# Study Guide: Designing a Binder for a Nudix Hydrolase Domain

How can one small protein surface satisfy both grease and positive charge? The target, a Nudix hydrolase domain-containing protein, poses that problem. Its site shows Phe21 and Trp22 beside Pro17 and Pro20, with Lys24, Lys34, Lys99 and Arg101 close by. Nudix hydrolases typically cleave nucleoside diphosphates linked to other groups.

Target sequence: MVYRRTDRGLEVFLVHPGGPFWAKQDDGAWSIPKGEFDASEDPLTAARREFTEETGFAVDGDFIPLAPIKQPSGKVVYTWIVGGDYDAALVRSNTFMLKGREYPEIDRAAWFDLAQARRKILRGQLGFLDDLEHLTRESAADRGDSGAPDSNTEPSAGGR

The binder is a minibinder, a small helical protein of 84 residues.

Starting binder sequence: SEAERRIMELLLRILYEHFPQYADELVAADPEEEIALFVEKSAILFQEPEFKAFMARYGQDVSPREENEAAAATIDKVAAEARQ

Modelled complex:
């Protein structure tokens, strides 16, 4: 998950899925850039490769791992935070074919402040925003603003 | 995966519930109209509270690409049955 600091606070970089299934969805449809990897690939190396494949941007810096999320299928999602600053309008996504038409894997990207990001992001990813806010709270403390929303966490259902 | 199977089952149920209302449109659709109907039917799924709840819980088990492919396969299946 890529974040940046602005004069208005923290912003996160989110992407919107391409293709007709998600075309009319906005709130709750945005995601951190992520992809799949197999057991032979290092998770951070895979995450950086998938980010570049989906956005066209290279990502580098101090990667801080977040707590993994265990999905109901038994898959484990590994996530990192890293600082960055990109012009979201310059995203160049890889593509897929559907019914003889080519669609981008992501059709748009944007920077959101934390309040907007909590509305936009997939609900199962809300924990990543909580982790980002806690790890970066020194900036919020300097301004005297926590920005934490009122919410009950809805954890991932059951373990394995 | 299990999440993929559950998404497919839910898509099939909701599309069968709503799709008979649009069967003539699918049978008559040209390629441009098929995409428009795909967008419309997908939007109907996202309006359903049960589907929203499922996606909030399981939606990240499958990629957005896989969701597009599953929805297309479901719509194709219902359209093929309507052409009998």
């Amino acid at each position: 998950m890529v974040y940046r600091r602005t004069d208005r606070g923290l912003e996160v970089f989110l992407v919107h899925p391409g293709g007709p299934f998600w075309a009319k969805q906005d709130d709750g449809a945005w995601s951190i850039p992520k992809g799949e990897f197999d057991a032979s690939e290092d998770p951070l190396t895979a995450a950086r490769r998938e980010f570049t494949e989906e956005t066209g941007f290279a990502v580098d810096g101090d990667f801080i791992p977040l707590a993994p999320i265990k999905q109901p299928s038994g898959k484990v999602v590994y996530t990192w935070i890293v600082g960055g600053d990109y012009d979201a309008a310059l995203v160049r996504s890889n593509t897929f074919m559907l019914k003889g038409r080519e669609y981008p894997e992501i059709d748009r990207a944007a920077w959101f402040d934390l309040a907007q990001a909590r509305r936009k992001i997939l609900r199962g990813q809300l924990g990543f925003l909580d982790d980002l806010e806690h790890l970066t709270r020194e900036s919020a403390a300097d301004r005297g603003d926590s920005g934490a929303p009122d919410s009950n966490t809805e954890p991932s259902a059951g373990g394995r | 995966s299990e999440a993929e199977r559950r998404i497919m089952e839910l898509l099939l149920r909701i599309l069968y519930e709503h799709f008979p209302q649009y069967a003539d449109e699918l049978v008559a659709a040209d390629p441009e109209e098929e995409i428009a109907l795909f967008v419309e039917k997908s939007a109907i799924l996202f309006q359903e509270p049960e589907f929203k709840a499922f996606m909030a819980r399981y939606g990240q088990d499958v990629s957005p690409r896989e969701e597009n492919e599953a929805a297309a396969a479901t719509i194709d299946k219902v359209a093929a049955e309507a052409r009998q």

Every structure and every verdict on binding here is computed; nothing was measured. The starting design is the first baseline, and a variant replaces it only if predicted to bind better.

## 1. A72E

Would the A72E variant bind the target weaker than the baseline, or stronger?

Result: Much weaker, by prediction. Binder Ala72, on helix 4, packs against target Leu98 and Lys99 in the baseline. The variant has no reliable modelled pose, so Glu72's contacts are unknown. A negative charge near Lys99 might sound helpful, but Glu is much larger than Ala, and its bulk may be the problem.

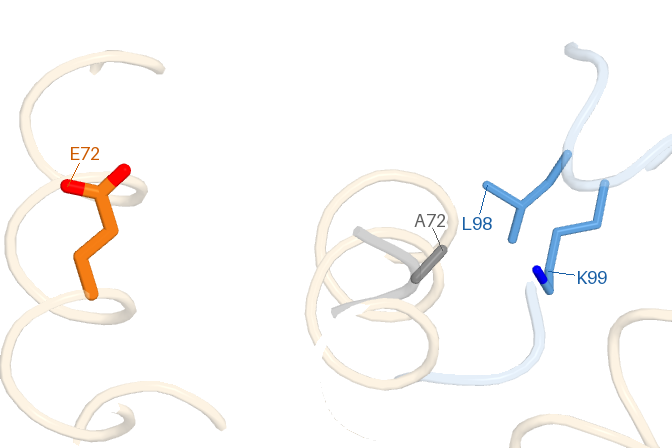
Close-up of A72E laid onto the baseline pose, with the old side chain gray, the new one orange and target Leu98 and Lys99 blue. Here and below, any dashes link polar atoms that lie close in one sampled model; the text goes by what most predictions agree on, which may be fewer bonds.

## 2. E32K + F38Y + F51E

We are deciding which designs to keep: should the E32K + F38Y + F51E variant bind the target worse than the baseline?

Result: Yes, far worse is the prediction. In the baseline, binder Glu32 on helix 2 forms a salt bridge with target Arg101, while Phe38 on helix 2 and Phe51 on helix 3 both pack on target Phe21. No pose of the variant can be trusted. Lys32 would probably repel Arg101, but the three mutations cannot be separated.

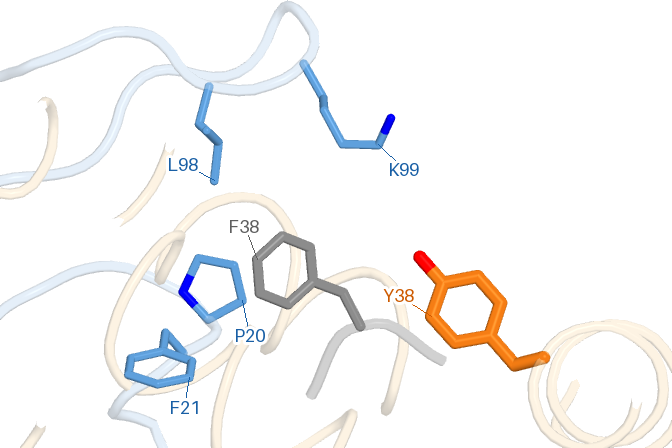
Close-up of F38Y laid onto the baseline pose, with target Pro20, Phe21, Leu98 and Lys99.

## 3. F46V + Y58V + N68F

Is the F46V + Y58V + N68F variant an improvement over the baseline for binding the target?

Result: No, it is predicted to be a large step backward. Baseline Phe46, on helix 2, packs on target Phe21, Trp22 and Gln25, and Tyr58, on helix 3, on target Pro72. Asn68, on helix 4, uses its side chain to hydrogen-bond the backbone of target Gly18 and Phe21. The model offers no dependable new contacts. Phe68 cannot make such hydrogen bonds, which may contribute, though the blame is shared.

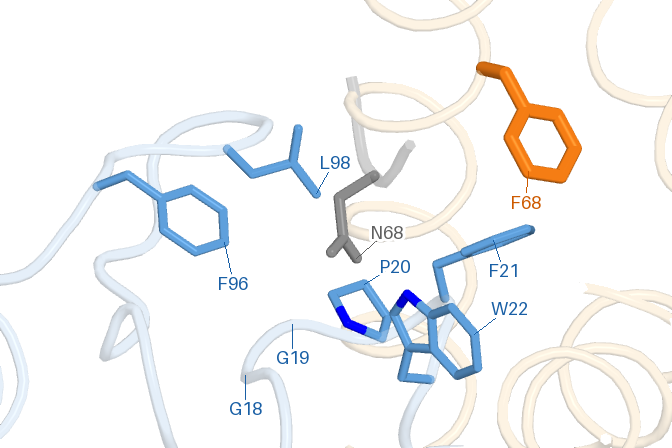
Close-up of N68F laid onto the baseline pose, with target Gly18, Gly19, Pro20, Phe21, Trp22, Phe96 and Leu98.

## 4. E32W + Y58F + D61Q

Would the E32W + Y58F + D61Q variant bind the target weaker than the baseline, or stronger?

Result: Much weaker, the model suggests. The baseline has the Glu32 salt bridge to target Arg101, Tyr58 against target Pro72, and Asp61 on helix 3, whose side chain hydrogen-bonds target Ser73. With the variant's placement uncertain, none of these can be followed. Trp32 and Gln61 each remove a negative charge, a plausible cost beside a positively charged target, but no single mutation can be blamed.

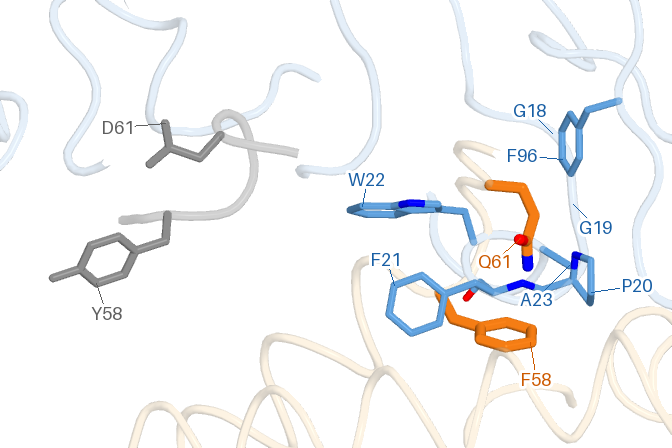
Close-up of D61Q and Y58F laid onto the baseline pose, with target Gly18, Gly19, Pro20, Phe21, Trp22, Ala23 and Phe96.

## 5. Y58M

Should we expect the Y58M variant to bind the target worse than the baseline?

Result: Yes, far worse by prediction, and this mutation stands alone. Baseline Tyr58 packs on target Pro72; what Met58 would touch is unclear, because the variant's pose is not reliable. Met is greasy but lacks both the aromatic ring and the hydroxyl of Tyr. Losing one or both may matter, and this test cannot say which.

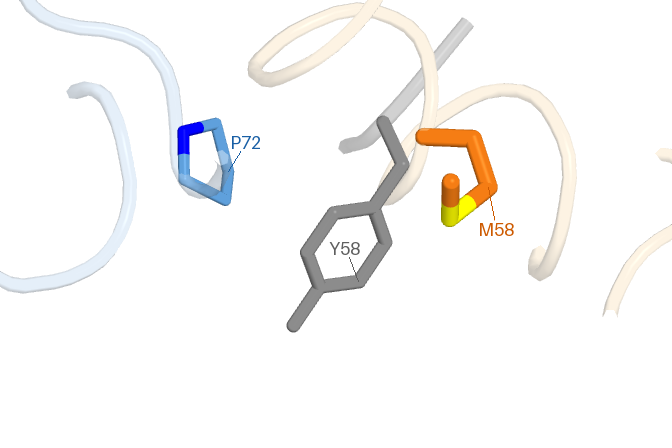
Close-up of Y58M laid onto the baseline pose, with target Pro72.

## 6. E69D

Is the E69D variant an improvement over the baseline for binding the target?

Result: No, the prediction is a large step backward. Glu69, on helix 4, only grazes target Leu98 in the baseline, and Asp69 keeps the charge on a shorter side chain. The contacts do not explain so large a drop, and the variant lacks a pose firm enough to help.

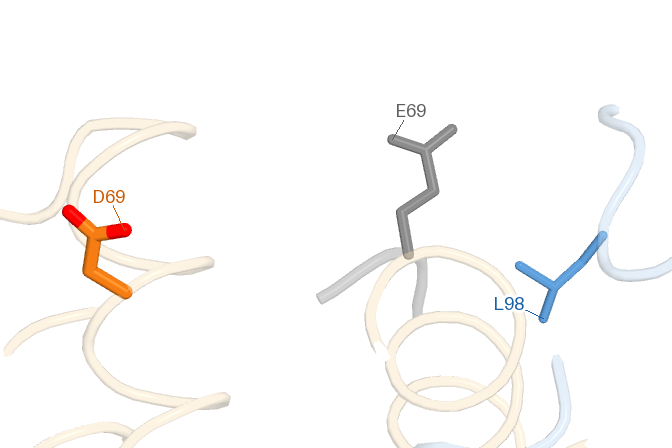
Close-up of E69D laid onto the baseline pose, with target Leu98.

## 7. F51N + E67R + A72R

Would the F51N + E67R + A72R variant bind the target weaker than the baseline, or stronger?

Result: Weaker, and by a wide margin, in the prediction. In the baseline, Phe51 packs on target Phe21, Glu67 on helix 4 packs on Phe21 and Trp22 and hydrogen-bonds Trp22, and Ala72 sits against target Leu98 and Lys99. The new arrangement cannot be read with confidence. Arg72 would bring positive charge towards Lys99, a likely handicap, but one of three changes.

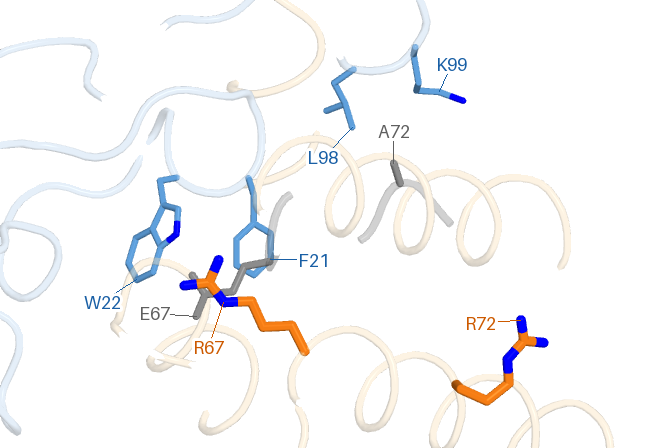
Close-up of E67R and A72R laid onto the baseline pose, with target Phe21, Trp22, Leu98 and Lys99.

## 8. M55I + P64L + A72V

If we are choosing designs to keep, should the M55I + P64L + A72V variant bind the target worse than the baseline?

Result: Yes, it is expected to be far worse. Baseline Met55, on helix 3, packs on target Trp22, Pro64 at helix 4 on target Pro17, and Ala72 on Leu98 and Lys99. All three replacements are greasy, so loss of hydrophobic character is not an obvious cause. Without a credible pose, the contacts leave the result unexplained.

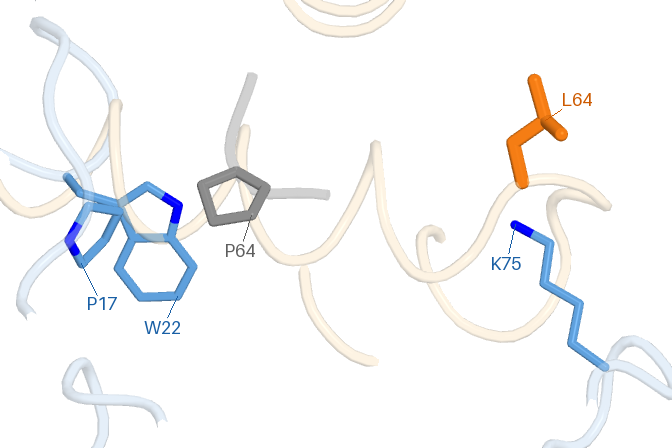
Close-up of P64L laid onto the baseline pose, with target Pro17, Trp22 and Lys75.

## 9. F51L + D61K + E67S

Is the F51L + D61K + E67S variant an improvement over the baseline for binding the target?

Result: No, a large step backward is predicted. The baseline packs Phe51 on target Phe21, hydrogen-bonds Asp61 to Ser73, and hydrogen-bonds Glu67 to Trp22. How the variant would sit is not settled. Lys61 swaps a negative charge for a positive one near target Lys75, so repulsion may contribute, but the mutations were tested only together.

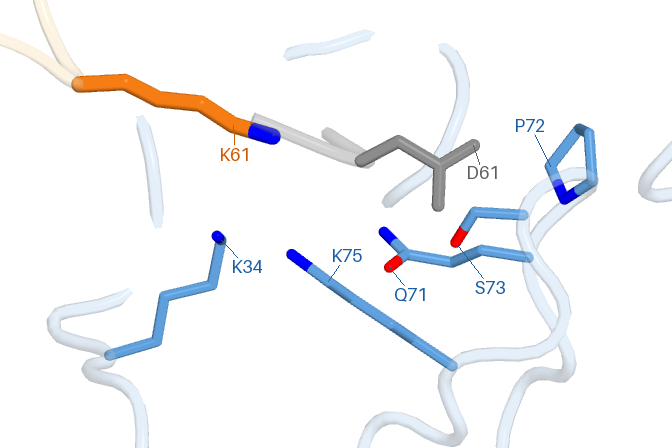
Close-up of D61K laid onto the baseline pose, with target Lys34, Gln71, Pro72, Ser73 and Lys75.

## 10. R65A

Would the R65A variant bind the target weaker than the baseline, or stronger?

Result: Much weaker, by prediction, from a single mutation. Baseline Arg65, on helix 4, packs its long side chain on target Phe96. Ala65 is far shorter and probably cannot cover that ring as well, although no trustworthy pose exists to confirm it.

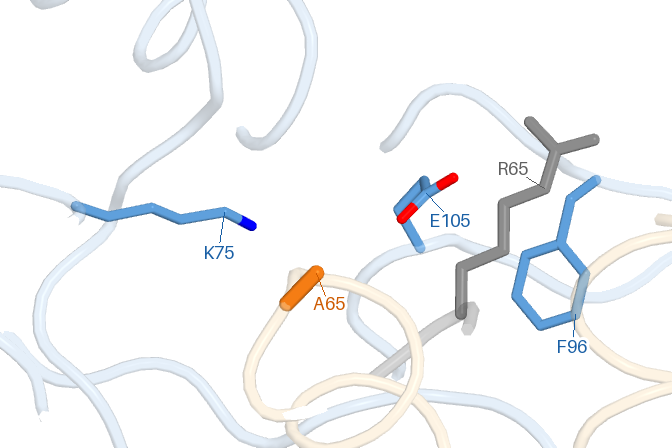
Close-up of R65A laid onto the baseline pose, with target Lys75, Phe96 and Glu105.

## 11. E32D + Q60D + E67S

Should the E32D + Q60D + E67S variant bind the target worse than the baseline?

Result: No, it is predicted to bind far better, and it becomes the new baseline. Asp32 keeps the salt bridge to target Arg101. On helix 3, Gln60 had hydrogen-bonded the backbone of target Gly124; Asp60 instead forms a salt bridge with target Lys34 and hydrogen-bonds Gln71 and Gln125. Ser67 keeps its hydrogen bond to Trp22 but no longer packs on it. The new charge pairing at Lys34 may help, though credit belongs to the set.

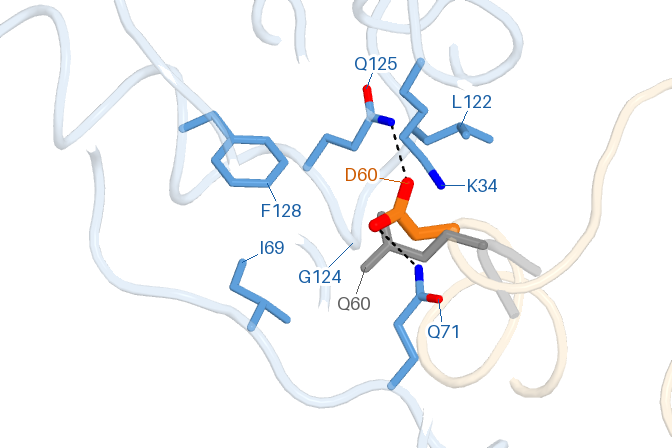
Close-up of Q60D, with target Lys34, Ile69, Gln71, Leu122, Gly124, Gln125 and Phe128.

## 12. E34D + M55Y + D60S

Is the E34D + M55Y + D60S variant an improvement over the baseline for binding the target?

Result: No, the prediction is a large step backward. Asp34, on helix 2, keeps Glu34's salt bridge to target Lys99, and Tyr55 still packs on Trp22 while adding Leu122. Ser60 keeps only a hydrogen bond from its backbone to Lys34. Uncharged Ser cannot form Asp60's salt bridge, a likely part of the loss, but not a proven one in a triple change.

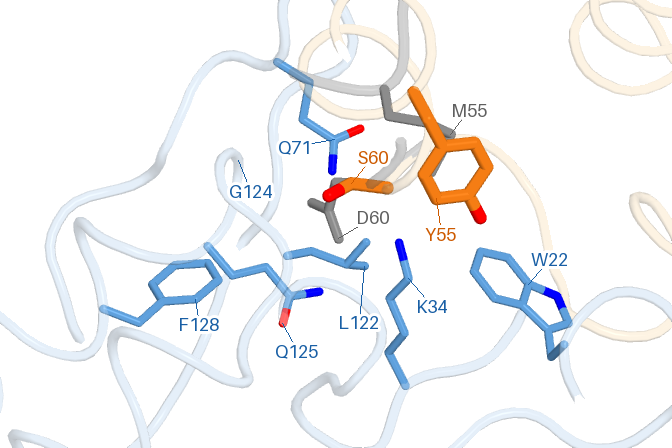
Close-up of D60S and M55Y, with target Trp22, Lys34, Gln71, Leu122, Gly124, Gln125 and Phe128.

## 13. F38I

Would the F38I variant bind the target weaker than the baseline, or stronger?

Result: Stronger, by a plain margin in the prediction, so this variant becomes the baseline. Phe38 had packed on target Phe21; Ile38 packs on target Pro20 instead. Nearby, binder Ser42 gains contact with Phe21 while Leu11 loses it. Perhaps a smaller greasy side chain fits better here, and with only one mutation the gain belongs to F38I.

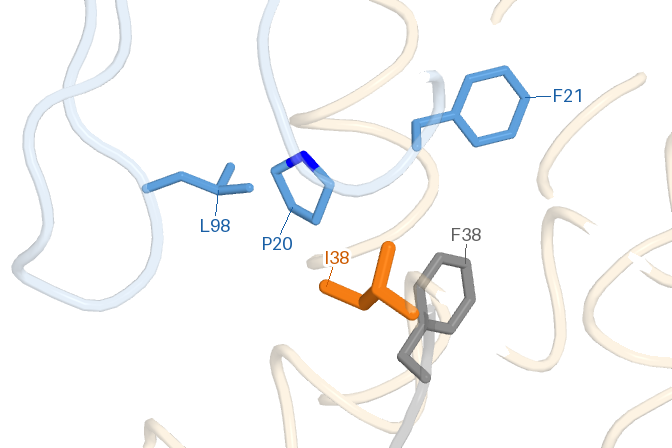
Close-up of F38I, with target Pro20, Phe21 and Leu98.

## 14. A79K

For the keep-or-drop decision, should the A79K variant bind the target worse than the baseline?

Result: No, about the same is predicted, so the baseline stays. Neither Ala79 nor Lys79, on helix 4, holds a steady contact with the target. That fits a position outside the working interface. Binder Ile35 newly packs on target Tyr103, with no clear benefit.

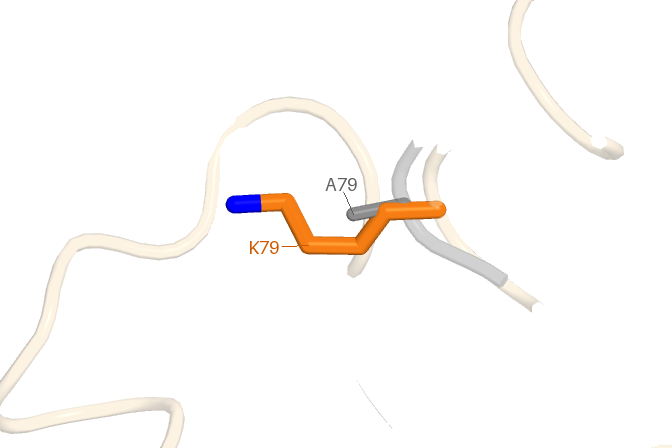
Close-up of A79K, with no target residue near enough to be drawn.

## 15. I7F + V39F + G59S

Is the I7F + V39F + G59S variant an improvement over the baseline for binding the target?

Result: No, it is predicted to be a step backward. Phe7, on helix 1, still packs on target Phe21, as Ile7 did. On helix 2, Phe39 keeps Val39's contacts with target Ala23 and Lys24 but loses Pro20. Ser59, on helix 3, packs on Leu122, which Gly59 only brushed. Meanwhile Asp60 loses its salt bridge to Lys34, a plausible cost, whichever mutation caused it.

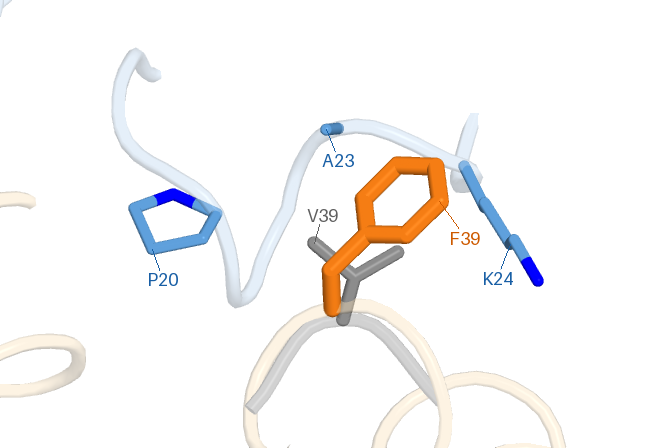
Close-up of V39F, with target Pro20, Ala23 and Lys24.

## 16. F46L

Would the F46L variant bind the target weaker than the baseline, or stronger?

Result: Weaker, most likely, by a plain margin. Phe46 packs on target Phe21, Trp22 and Gln25; Leu46 keeps Phe21 and Gln25 but loses Trp22. Leu is greasy but smaller and not aromatic, which may be why it covers less. This mutation is alone, so the predicted loss is its own.

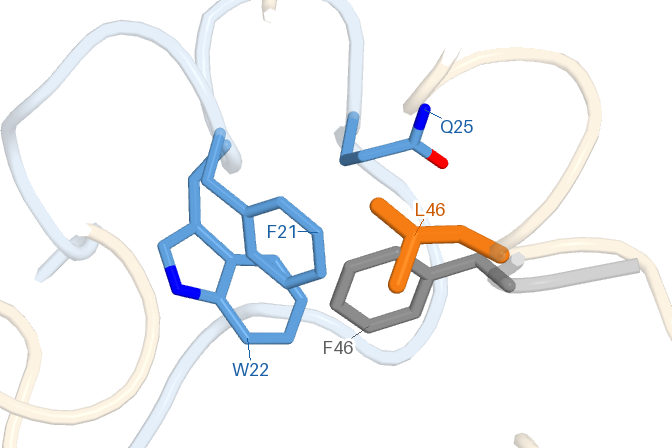
Close-up of F46L, with target Phe21, Trp22 and Gln25.

## 17. D32E + R57Q + S67F

Should the D32E + R57Q + S67F variant bind the target worse than the baseline?

Result: No, it is predicted to be about the same, so the baseline stays. Glu32 merely skims target Arg101, where Asp32 had a salt bridge. Residue 57, on helix 3, grazes Pro72 either way. Phe67 packs on both Phe21 and Trp22 but gives up Ser67's hydrogen bond to Trp22. These gains and losses may offset one another.

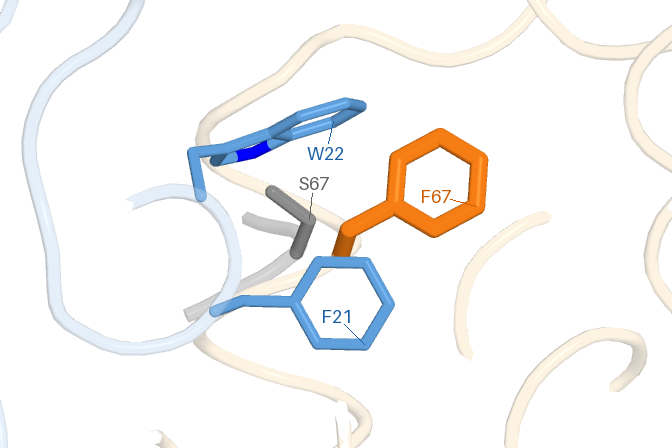
Close-up of S67F, with target Phe21 and Trp22.

## The design that remains

The overall best is the F38I variant from trial 13, which also carries E32D, Q60D and E67S. It is predicted to bind far better than the starting design.

Final binder sequence: SEAERRIMELLLRILYEHFPQYADELVAADPDEEIALIVEKSAILFQEPEFKAFMARYGDDVSPRESNEAAAATIDKVAAEARQ

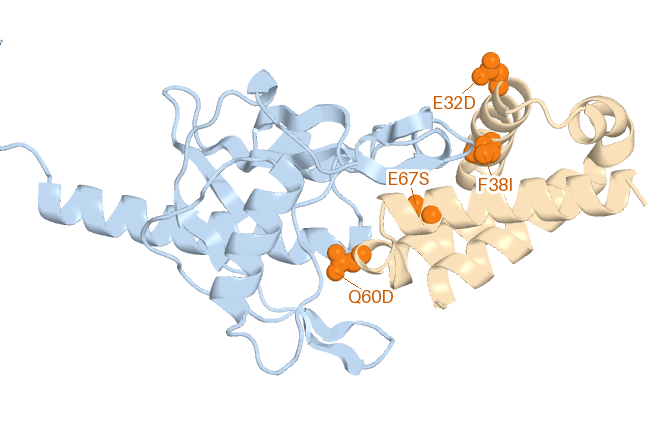
The whole final complex, with the target pale blue, the binder pale orange and the side chains that differ from the start as orange spheres.

## What this target wants from a binder

The predictions favor a greasy binder surface around target Phe21 and Trp22. Position 46 has the clearest case for a large aromatic: Leu alone was predicted to be worse. Position 38 favors Ile over Phe. Phe51 and Met55 are best left in place, though their replacements were tested only in groups.

Around that patch, the predictions favor acids facing the target's positive charges: Asp60 towards Lys34, residue 32 towards Arg101, and Glu34 and Asp76 towards Lys99. The evidence for 60 and 32 comes from combined changes, and Asp versus Glu at 32 remains open. Asp61 also looks worth keeping, with the same caution.

On helix 4, keep Ala72 small, since every larger side chain tried there came with a much worse prediction, Glu on its own. Keep Arg65 against Phe96, and Asn68 for its hydrogen bonds to the target backbone, although Asn68 was never tested alone. Position 67 tolerates Ser, and perhaps Phe. Tyr58 and Glu69 should also stay: even single changes there were predicted to be costly, for reasons the contacts do not settle.

Avoid placing positive charge near the lysines and Arg101, trimming side chains that cover aromatic rings, or adding bulk at position 72. Position 79 appears free to vary.